The target was a diguanylate cyclase from Bilophila wadsworthia.

Target sequence: MTGLQRDTLTRRLRLAHRDLKRRAEHDGLTGLLTRNALVRRLKPVLAGERAFFLGIMDIDDFRGINDTFGHSAGDVVLRRMGAVLQEQLGDADMASRIGGGEFVFVMPGIVGKESAESLLPRICAASFTHEDVPCPISVSIGFAAFPNDGAAFEVLHKEAGKALYHAKRQGKRQCAFYGELPEPCPAP

Starting nanobody, numbered sequentially along the chain: DVQLVESGGGLVQAGGSLGLSCAASGTISSKNIMGWYRQAPGKQREMVATSASNGYINYADSAKGRFTISRDNAKNTVYLQMNSLKPEDTAVYYCNYFYLSSEETLRFYWGQGTQVTVSS

Predicted starting complex, target first:
């Protein structure tokens, strides 16, 4: 085996390994990362010093869509949402579908509240606009800020989930930020 | 193509009641979601109540206990009874018709809107 043949075979093996790993790391329906793949890719970002928001996005009333039109309609919505998230994300950004109508995303280059809030109307306009009329399908988003709200994925995820719950209780189709939530009412 | 005809808006004193009606015509799907959304000046359109053809009903928190959505599937008509109205309920109310086409494309239509004004 010549040095050129060895170099070519090594390159082919690297490409095959990367392709196999990519298939194992992605959600089959949406093409986004799996939760575990997102967490692995987030580890070096959490070890760094660059602030970012972690967002949890949920499709409002997604169960109603599935119950009325069946799973095929739900899958159309999920595939479209995944495609739109990939279109809105840069190379340093990452997103995962974690189950049902819920998506998690991280945009390390986006550190301002206004930039994070602008994502919701962009997703809605890109995902579900038909004939230039407002779409009745909406999303709600909860955000947690690294490092101010926590330094570990599980903490940020839980806090963004609390913010998401708040956004839904406030009328859906909106964002909420963990650091801006009102104080919880004490248990009796 | 679906056409929506809304009626029932108007001016009412706080604490009063109004009933809205929306009839759908044209290419009607047996599986659909009809509902009421509202938009106040300078705000985004928000869901008020929806009624699916299979009987599933969903209310915004602001509407629960005060508003009742109902539908007549034979007439492709949805109704919104609004009680205990507040000035905060002032908005243009839009009817929405939402369905999955035979080509598995999600389609939706809006009415022209009807003004509801609640004076204090």
């Amino acid at each position: 085996m010549t040095g050129l043949q060895r170099d070519t075979l090594t390159r082919r093996l690297r490409l095959a390994h990367r392709d196999l790993k990519r298939r194992a790391e992605h959600d089959g329906l949406t093409g986004l990362l799996t939760r575990n793949a997102l967490v692995r890719r987030l580890k070096p970002v959490l070890a760094g010093e660059r602030a970012f928001f972690l967002g949890i996005m949920d499709i409002d009333d997604f169960r109603g869509i599935n119950d009325t039109f069946g799973h095929s309609a739900g899958d159309v919505v999920l595939r479209r949402m995944g495609a739109v998230l990939q279109e809105q994300l840069g190379d340093a950004d990452m997103a995962s579908r974690i189950g049902g109508g819920e998506f998690v995303f991280v945009m390390p280059g986006i550190v301002g509240k206004e930039s994070a809030e602008s994502l919701l109307p962009r997703i809605c306009a890109a995902s579900f606009t038909h004939e230039d009329v407002p779409c009745p399908i909406s999303v709600s988003i909860g955000f947690a800020a690294f490092p101010n709200d926590g330094a570990a994925f599980e903490v940020l995820h839980k806090e963004a989930g609390k913010a998401l719950y708040h956004a839904k209780r406030q009328g859906k189709r909106q964002c909420a930020f963990y650091g801006e939530l009102p104080e919880p009412c004490p248990a009796p | 193509d679906v056409q929506l005809v809304e009626s029932g808006g108007g001016l009412v004193q706080a604490g009063g009641s109004l009933g809205l009606s929306c009839a759908a015509s044209g290419t009607i799907s047996s599986k659909n979601i009809m509902g009421w959304y509202r938009q106040a000046p300078g705000k985004q359109r928000e869901m008020v109540a929806t009624s699916a053809s299979n009987g599933y009903i969903n209310y915004a928190d602001s509407a629960k206990g005060r508003f009742t959505i109902s539908r007549d599937n034979a007439k492709n008509t949805v109704y919104l009874q609004m009680n205990s109205l507040k000035p905060e309920d002032t908005a243009v109310y839009y009817c929405n018709y939402f369905y999955l086409s035979s080509e598995e494309t999600l389609r939706f239509y809006w009415g022209q809107g009807t003004q509801v004004t609640v004076s204090s």

All structures and binding effects here were computed, not measured, so read them as predictions.

## Phe98Tyr

In the binder's CDR3, Phe98 lay against target Phe69, Pro136 and Ile137. What Phe98Tyr did to predicted binding was leave it about the same, so the starting design remained the baseline. Tyrosine lost Ile137 but kept the other two partners, and binder Tyr37 gained a hydrogen bond to the Pro136 backbone, perhaps in compensation.

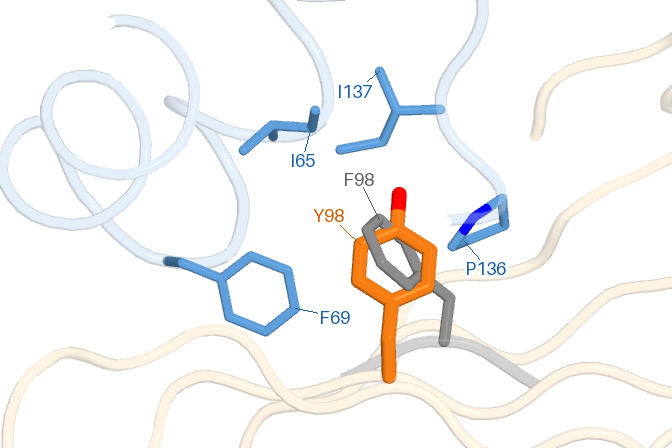
Phe98Tyr, with the old side chain gray, the new one orange, and target Ile65, Phe69, Pro136 and Ile137 blue. Only one of the repeated predictions is pictured each time, with dashes for its possible hydrogen bonds; a bond that most other predictions lack is treated as absent in the text.

## Asn32Asp

Asn32 in CDR1 only grazed target Thr68 and Phe69. One would expect the Asn32Asp mutant to bind about as tightly as the baseline, and it was not kept. Aspartate stayed just as peripheral, which probably made its charge easy to accommodate.

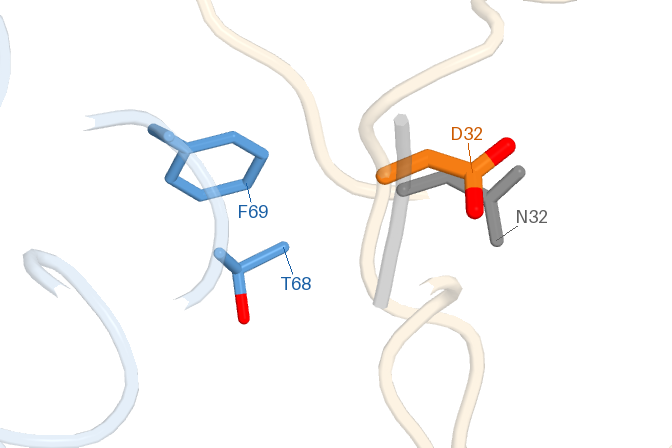
Asn32Asp beside target Thr68 and Phe69.

## Phe98Asp

This replacement put a carboxylate where the binder's ring met target Phe69, Pro136 and Ile137. When Phe98Asp was introduced, the predicted complex was far weaker, and the mutant was dropped. No reliable binding arrangement emerged, but burying a charge among nonpolar groups was the likely cost.

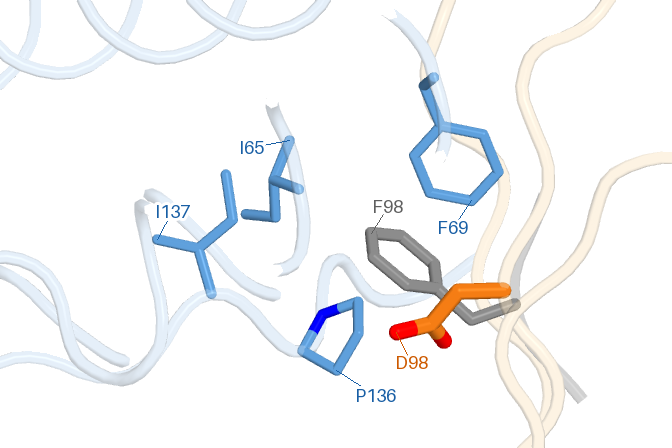
Phe98Asp with target Ile65, Phe69, Pro136 and Ile137.

## Asn58Tyr

Asn58 in CDR2 formed a hydrogen bond with target Asp61. If Asn58Tyr was made, the binder was predicted to bind far worse, so asparagine stayed. The mutant could not be placed with confidence. Plausibly, the bulky ring could neither fit nor reproduce the small amide's bond.

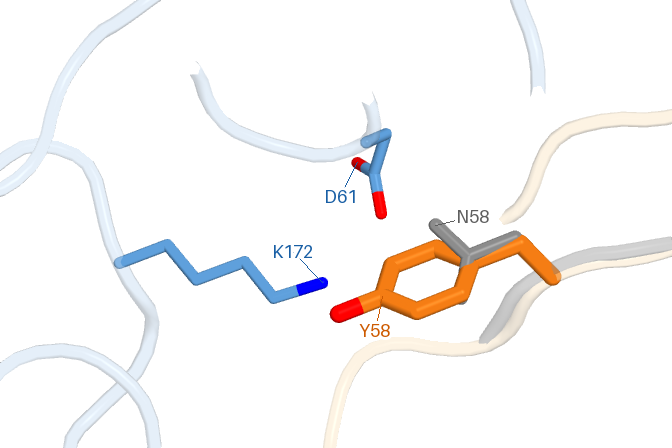
Asn58Tyr overlaid on the baseline's pose, with target Asp61 and Lys172.

## Tyr56Thr

Tyr56 in CDR2 rested on target Gly64. The computed verdict on Tyr56Thr was a roughly equivalent binder, and the baseline stood. Threonine made no lasting contact, and the bond from binder Asn58 to target Asp61 also vanished. Losing that bond alone therefore seemed insufficient to explain Asn58Tyr.

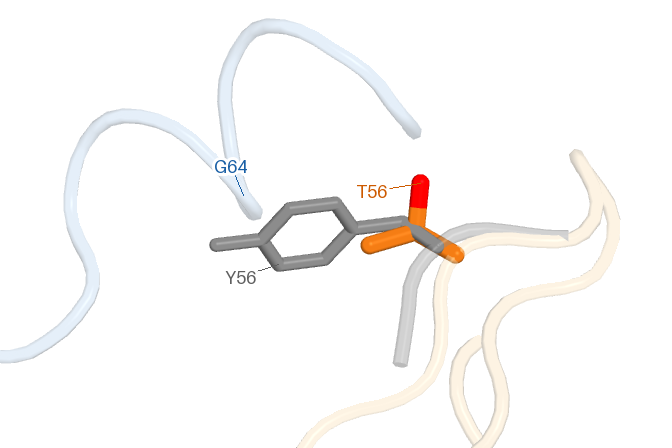
Tyr56Thr near target Gly64.

## Arg107Ala

Arg107 in CDR3 had no stable partner on the target. Arg107Ala left predicted binding essentially as it was and was not adopted. Alanine found no partner either, suggesting that the long, charged side chain had contributed little.

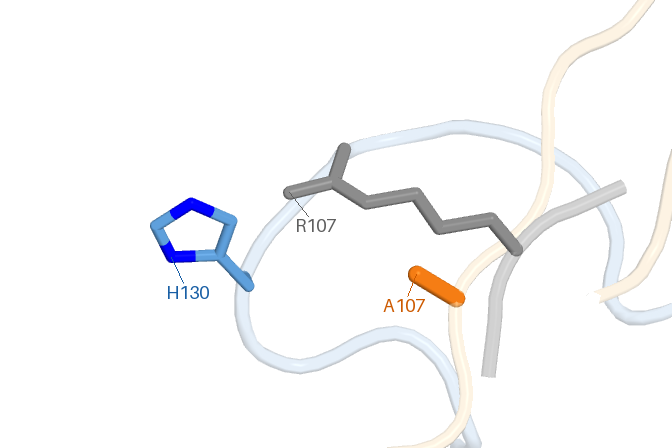
Arg107Ala with target His130.

## Phe108Trp

Phe108 in CDR3 sat against a target loop, touching His130, Val133, Pro134, Cys135 and Pro136. The Phe108Trp mutant was expected to bind more tightly, and it became the baseline. Tryptophan gave up Val133 but reached target Phe128 and formed a hydrogen bond to the Pro134 backbone. An indole offers a broader surface than a phenyl ring, along with an NH donor, and both probably suited this loop's nonpolar side chains and accessible backbone.

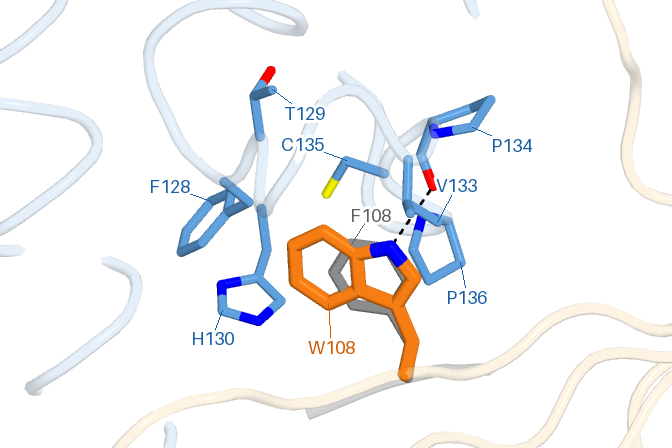
Phe108Trp among target Phe128, His130, Pro134, Pro136 and their neighbors.

## Ile33Gln

Ile33 in CDR1 nestled against Thr68 and Phe69 on a target helix. With Ile33Gln introduced, the modeled complex was weaker, so isoleucine was retained. Glutamine touched only Phe69, while binder Lys31 and Leu100 both lost that ring. A flexible, polar side chain apparently fitted the helix less well and unsettled the surrounding contacts.

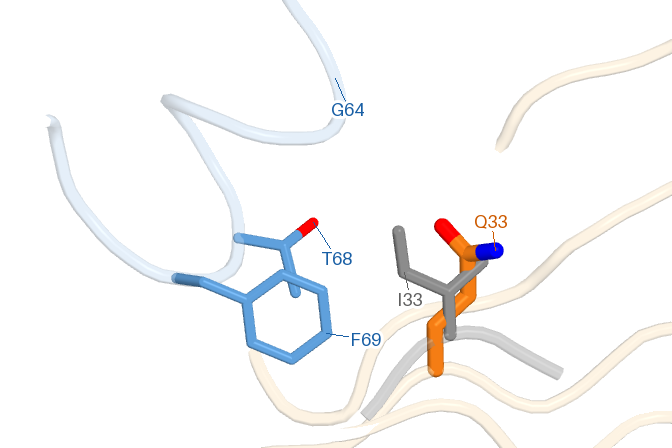
Ile33Gln with target Gly64, Thr68 and Phe69.

## Glu104Gly

Glu104 in CDR3 merely brushed target Val76. With Glu104Gly made, the binder was predicted to bind about equally well, and the baseline was unchanged. Glycine kept the same marginal contact, so the acidic side chain appeared dispensable.

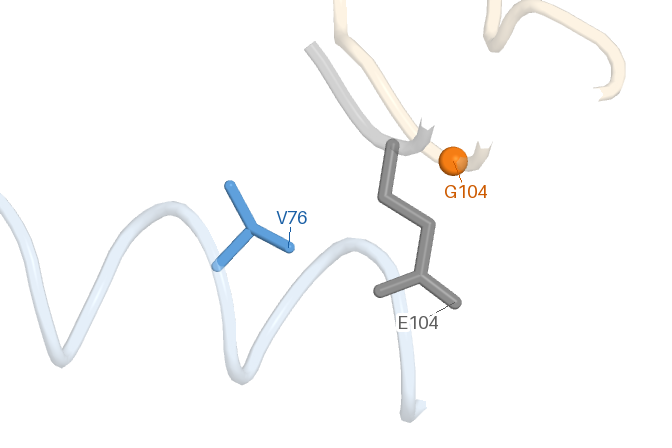
Glu104Gly near target Val76.

## Lys31Val

Lys31 in CDR1 leaned on target Phe69. For Lys31Val, the predicted verdict was a comparable binder, and lysine stayed. Valine touched target Thr68 as well as Phe69, a reminder that an added contact need not bring a gain.

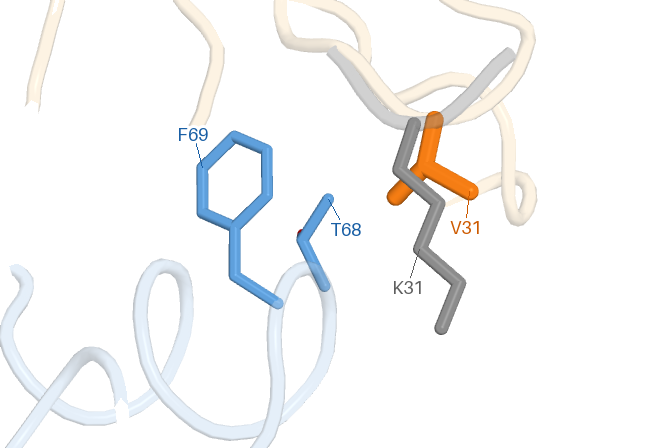
Lys31Val beside target Thr68 and Phe69.

## Ile33Leu

Binder Ile33, in contact with target Thr68 and Phe69, was exchanged for its isomer. What Ile33Leu did to predicted binding was weaken it, and the mutant was discarded. Like glutamine, leucine kept Phe69 and lost Thr68. Hydrophobicity alone thus seemed inadequate: isoleucine's branch close to the backbone probably supplied the shape that fitted here.

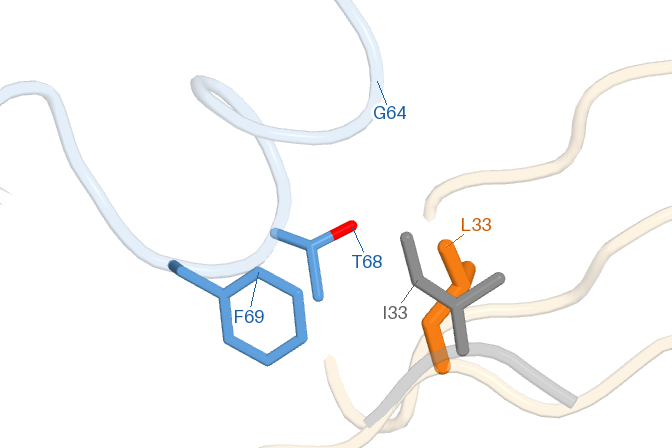
Ile33Leu with target Gly64, Thr68 and Phe69.

## Asn96His

Asn96 in CDR3 touched target Pro136. One would expect the Asn96His mutant to bind more weakly than the baseline, and it was set aside. Histidine still met Pro136, but the binder's framework residue Tyr37 no longer lay against that proline. The larger imidazole may have crowded it away.

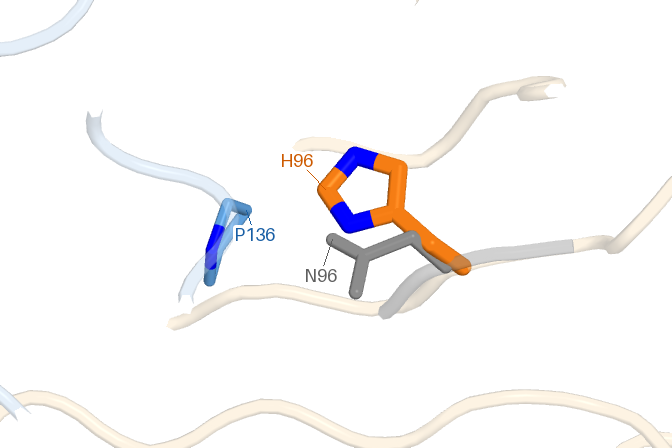
Asn96His beside target Pro136.

## Phe98Val

Here a small, branched side chain replaced the binder ring that contacted target Phe69, Pro136 and Ile137. When Phe98Val was introduced, the predicted complex was about as tight, and phenylalanine remained. Valine held Phe69 and Pro136, while binder Leu106 picked up Phe69. Taken with the tyrosine and aspartate mutants, this suggested that the position needed nonpolar surface more than an aromatic ring.

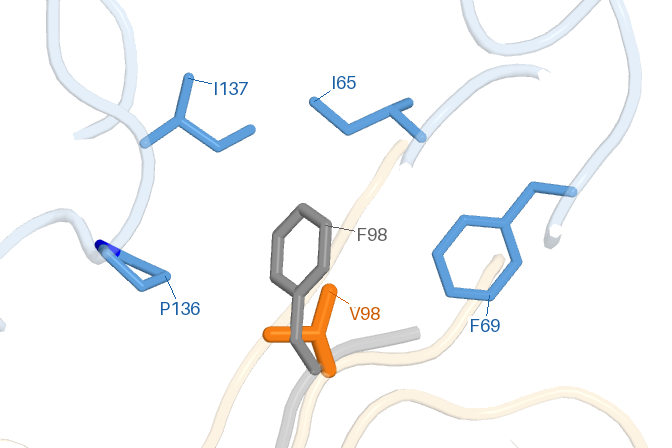
Phe98Val with target Ile65, Phe69, Pro136 and Ile137.

## Leu100Val

Leu100 in CDR3 lay on target Phe69 and Ala73. If Leu100Val was made, the binder was expected to bind about as well, so the baseline held. Valine preserved both contacts, which probably explained why the shorter side chain was tolerated.

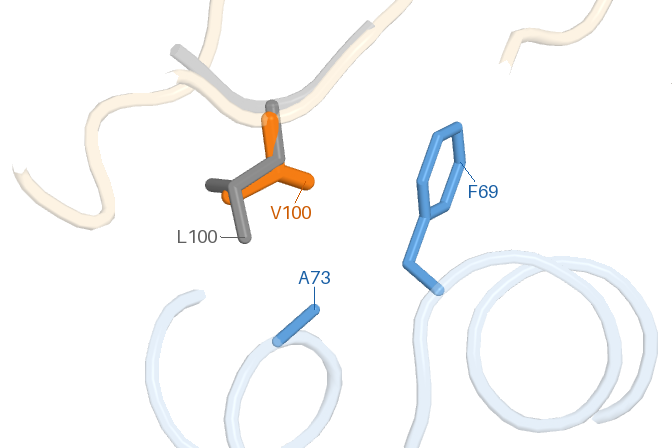
Leu100Val against target Phe69 and Ala73.

## Asn32His

Binder Asn32 had only glancing contact with target Thr68 and Phe69. The modeled verdict on Asn32His was a similar binder, and it was not carried forward. Histidine, like aspartate, remained at the fringe, where side-chain identity seemed to matter little.

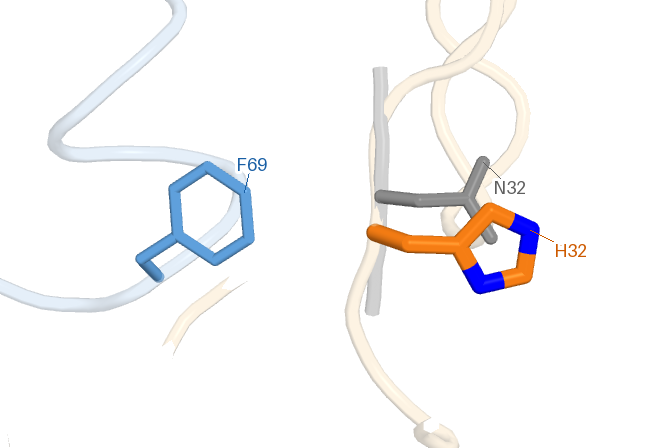
Asn32His near target Phe69.

## Leu100Phe

An aromatic ring took the place of binder Leu100, which touched target Phe69 and Ala73. The predicted effect of Leu100Phe was to strengthen binding, and it joined Trp108 in the baseline. Phenylalanine kept both partners and extended to target Ser72 and Val76. Where valine had only maintained this position's contacts, the larger ring covered more of the helical surface, the likely source of the gain.

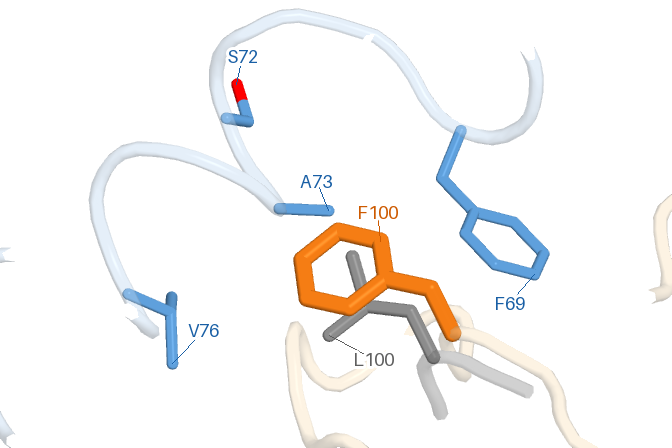
Leu100Phe with target Phe69, Ser72, Ala73 and Val76.

## Ala52Gly

Ala52 in CDR2 rested against target Thr68. The Ala52Gly mutant was expected to bind more tightly than the baseline and took its place. Glycine itself scarcely reached Thr68, but binder Asn54 gained a hydrogen bond to it, and binder Tyr56 spread onto target Arg63 and Asp67. Removing the methyl may have let CDR2 settle closer, outweighing losses elsewhere, such as the contact between binder Phe100 and target Ser72.

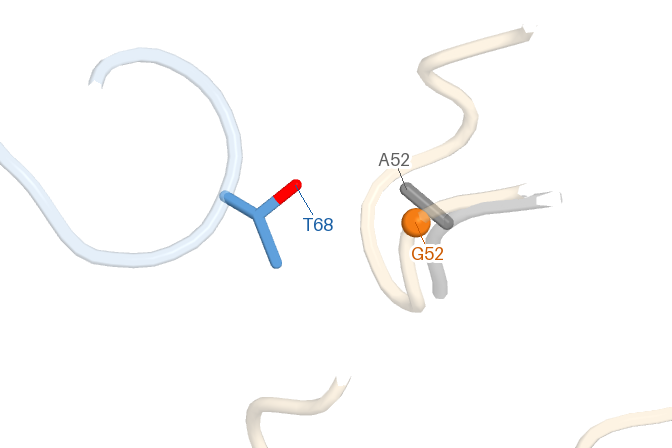
Ala52Gly beside target Thr68.

## Arg107Tyr

In this baseline, binder Arg107 lay against target His130. When Arg107Tyr was introduced, predicted affinity was little different, and arginine stayed. Tyrosine made no persistent contact, and binder Trp108 lost its backbone hydrogen bond to His130. New contacts elsewhere, including a hydrogen bond from binder Glu104 to target Ser72, may have balanced the loss.

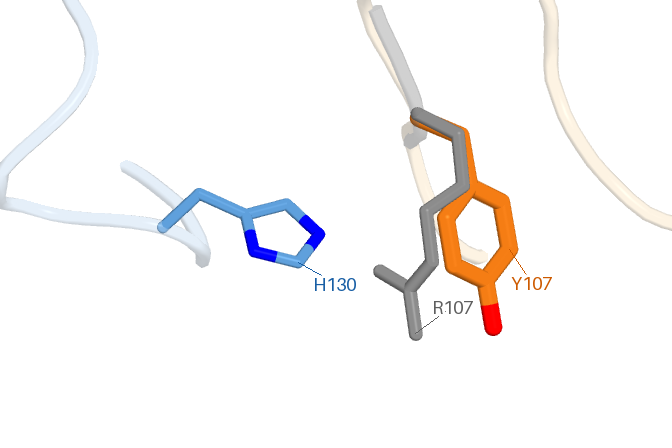
Arg107Tyr with target His130.

## What the predictions favored

The best design combined Ala52Gly, Leu100Phe and Phe108Trp. It was predicted to bind far better than the starting nanobody, and its interface was modeled with confidence.

Final sequence: DVQLVESGGGLVQAGGSLGLSCAASGTISSKNIMGWYRQAPGKQREMVATSGSNGYINYADSAKGRFTISRDNAKNTVYLQMNSLKPEDTAVYYCNYFYFSSEETLRWYWGQGTQVTVSS

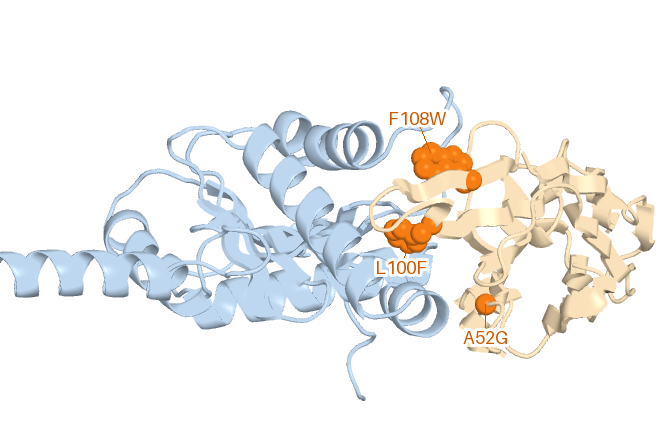
The final complex, with the target pale blue, the binder pale orange, and Ala52Gly, Leu100Phe and Phe108Trp marked by orange spheres.

The predictions favored large aromatic side chains on two mostly nonpolar target patches. Binder Trp108 covered the loop from Phe128 to Pro136 and hydrogen-bonded to its backbone, supported by framework Trp110. Binder Phe100 covered the helical patch of Phe69, Ala73 and Val76. Between them, binder position 98 bridged target Phe69 and Pro136, accepting phenylalanine, tyrosine or valine.

Around target Thr68, fit appeared to count for more than size. The models preferred isoleucine at binder position 33 and glycine at 52, with binder Asn54 and Tyr56 engaging the helix. They also favored keeping the small asparagines at binder positions 58 and 96, facing target Asp61 and Pro136 respectively. The binder's own Asp61, never varied, formed a salt bridge with target Arg169.

The replacements tried at binder positions 31, 32, 56, 104 and 107 made little predicted difference. Those the predictions advised against were glutamine or leucine at 33, histidine at 96 and, most strongly, tyrosine at 58 or a charged aspartate at 98.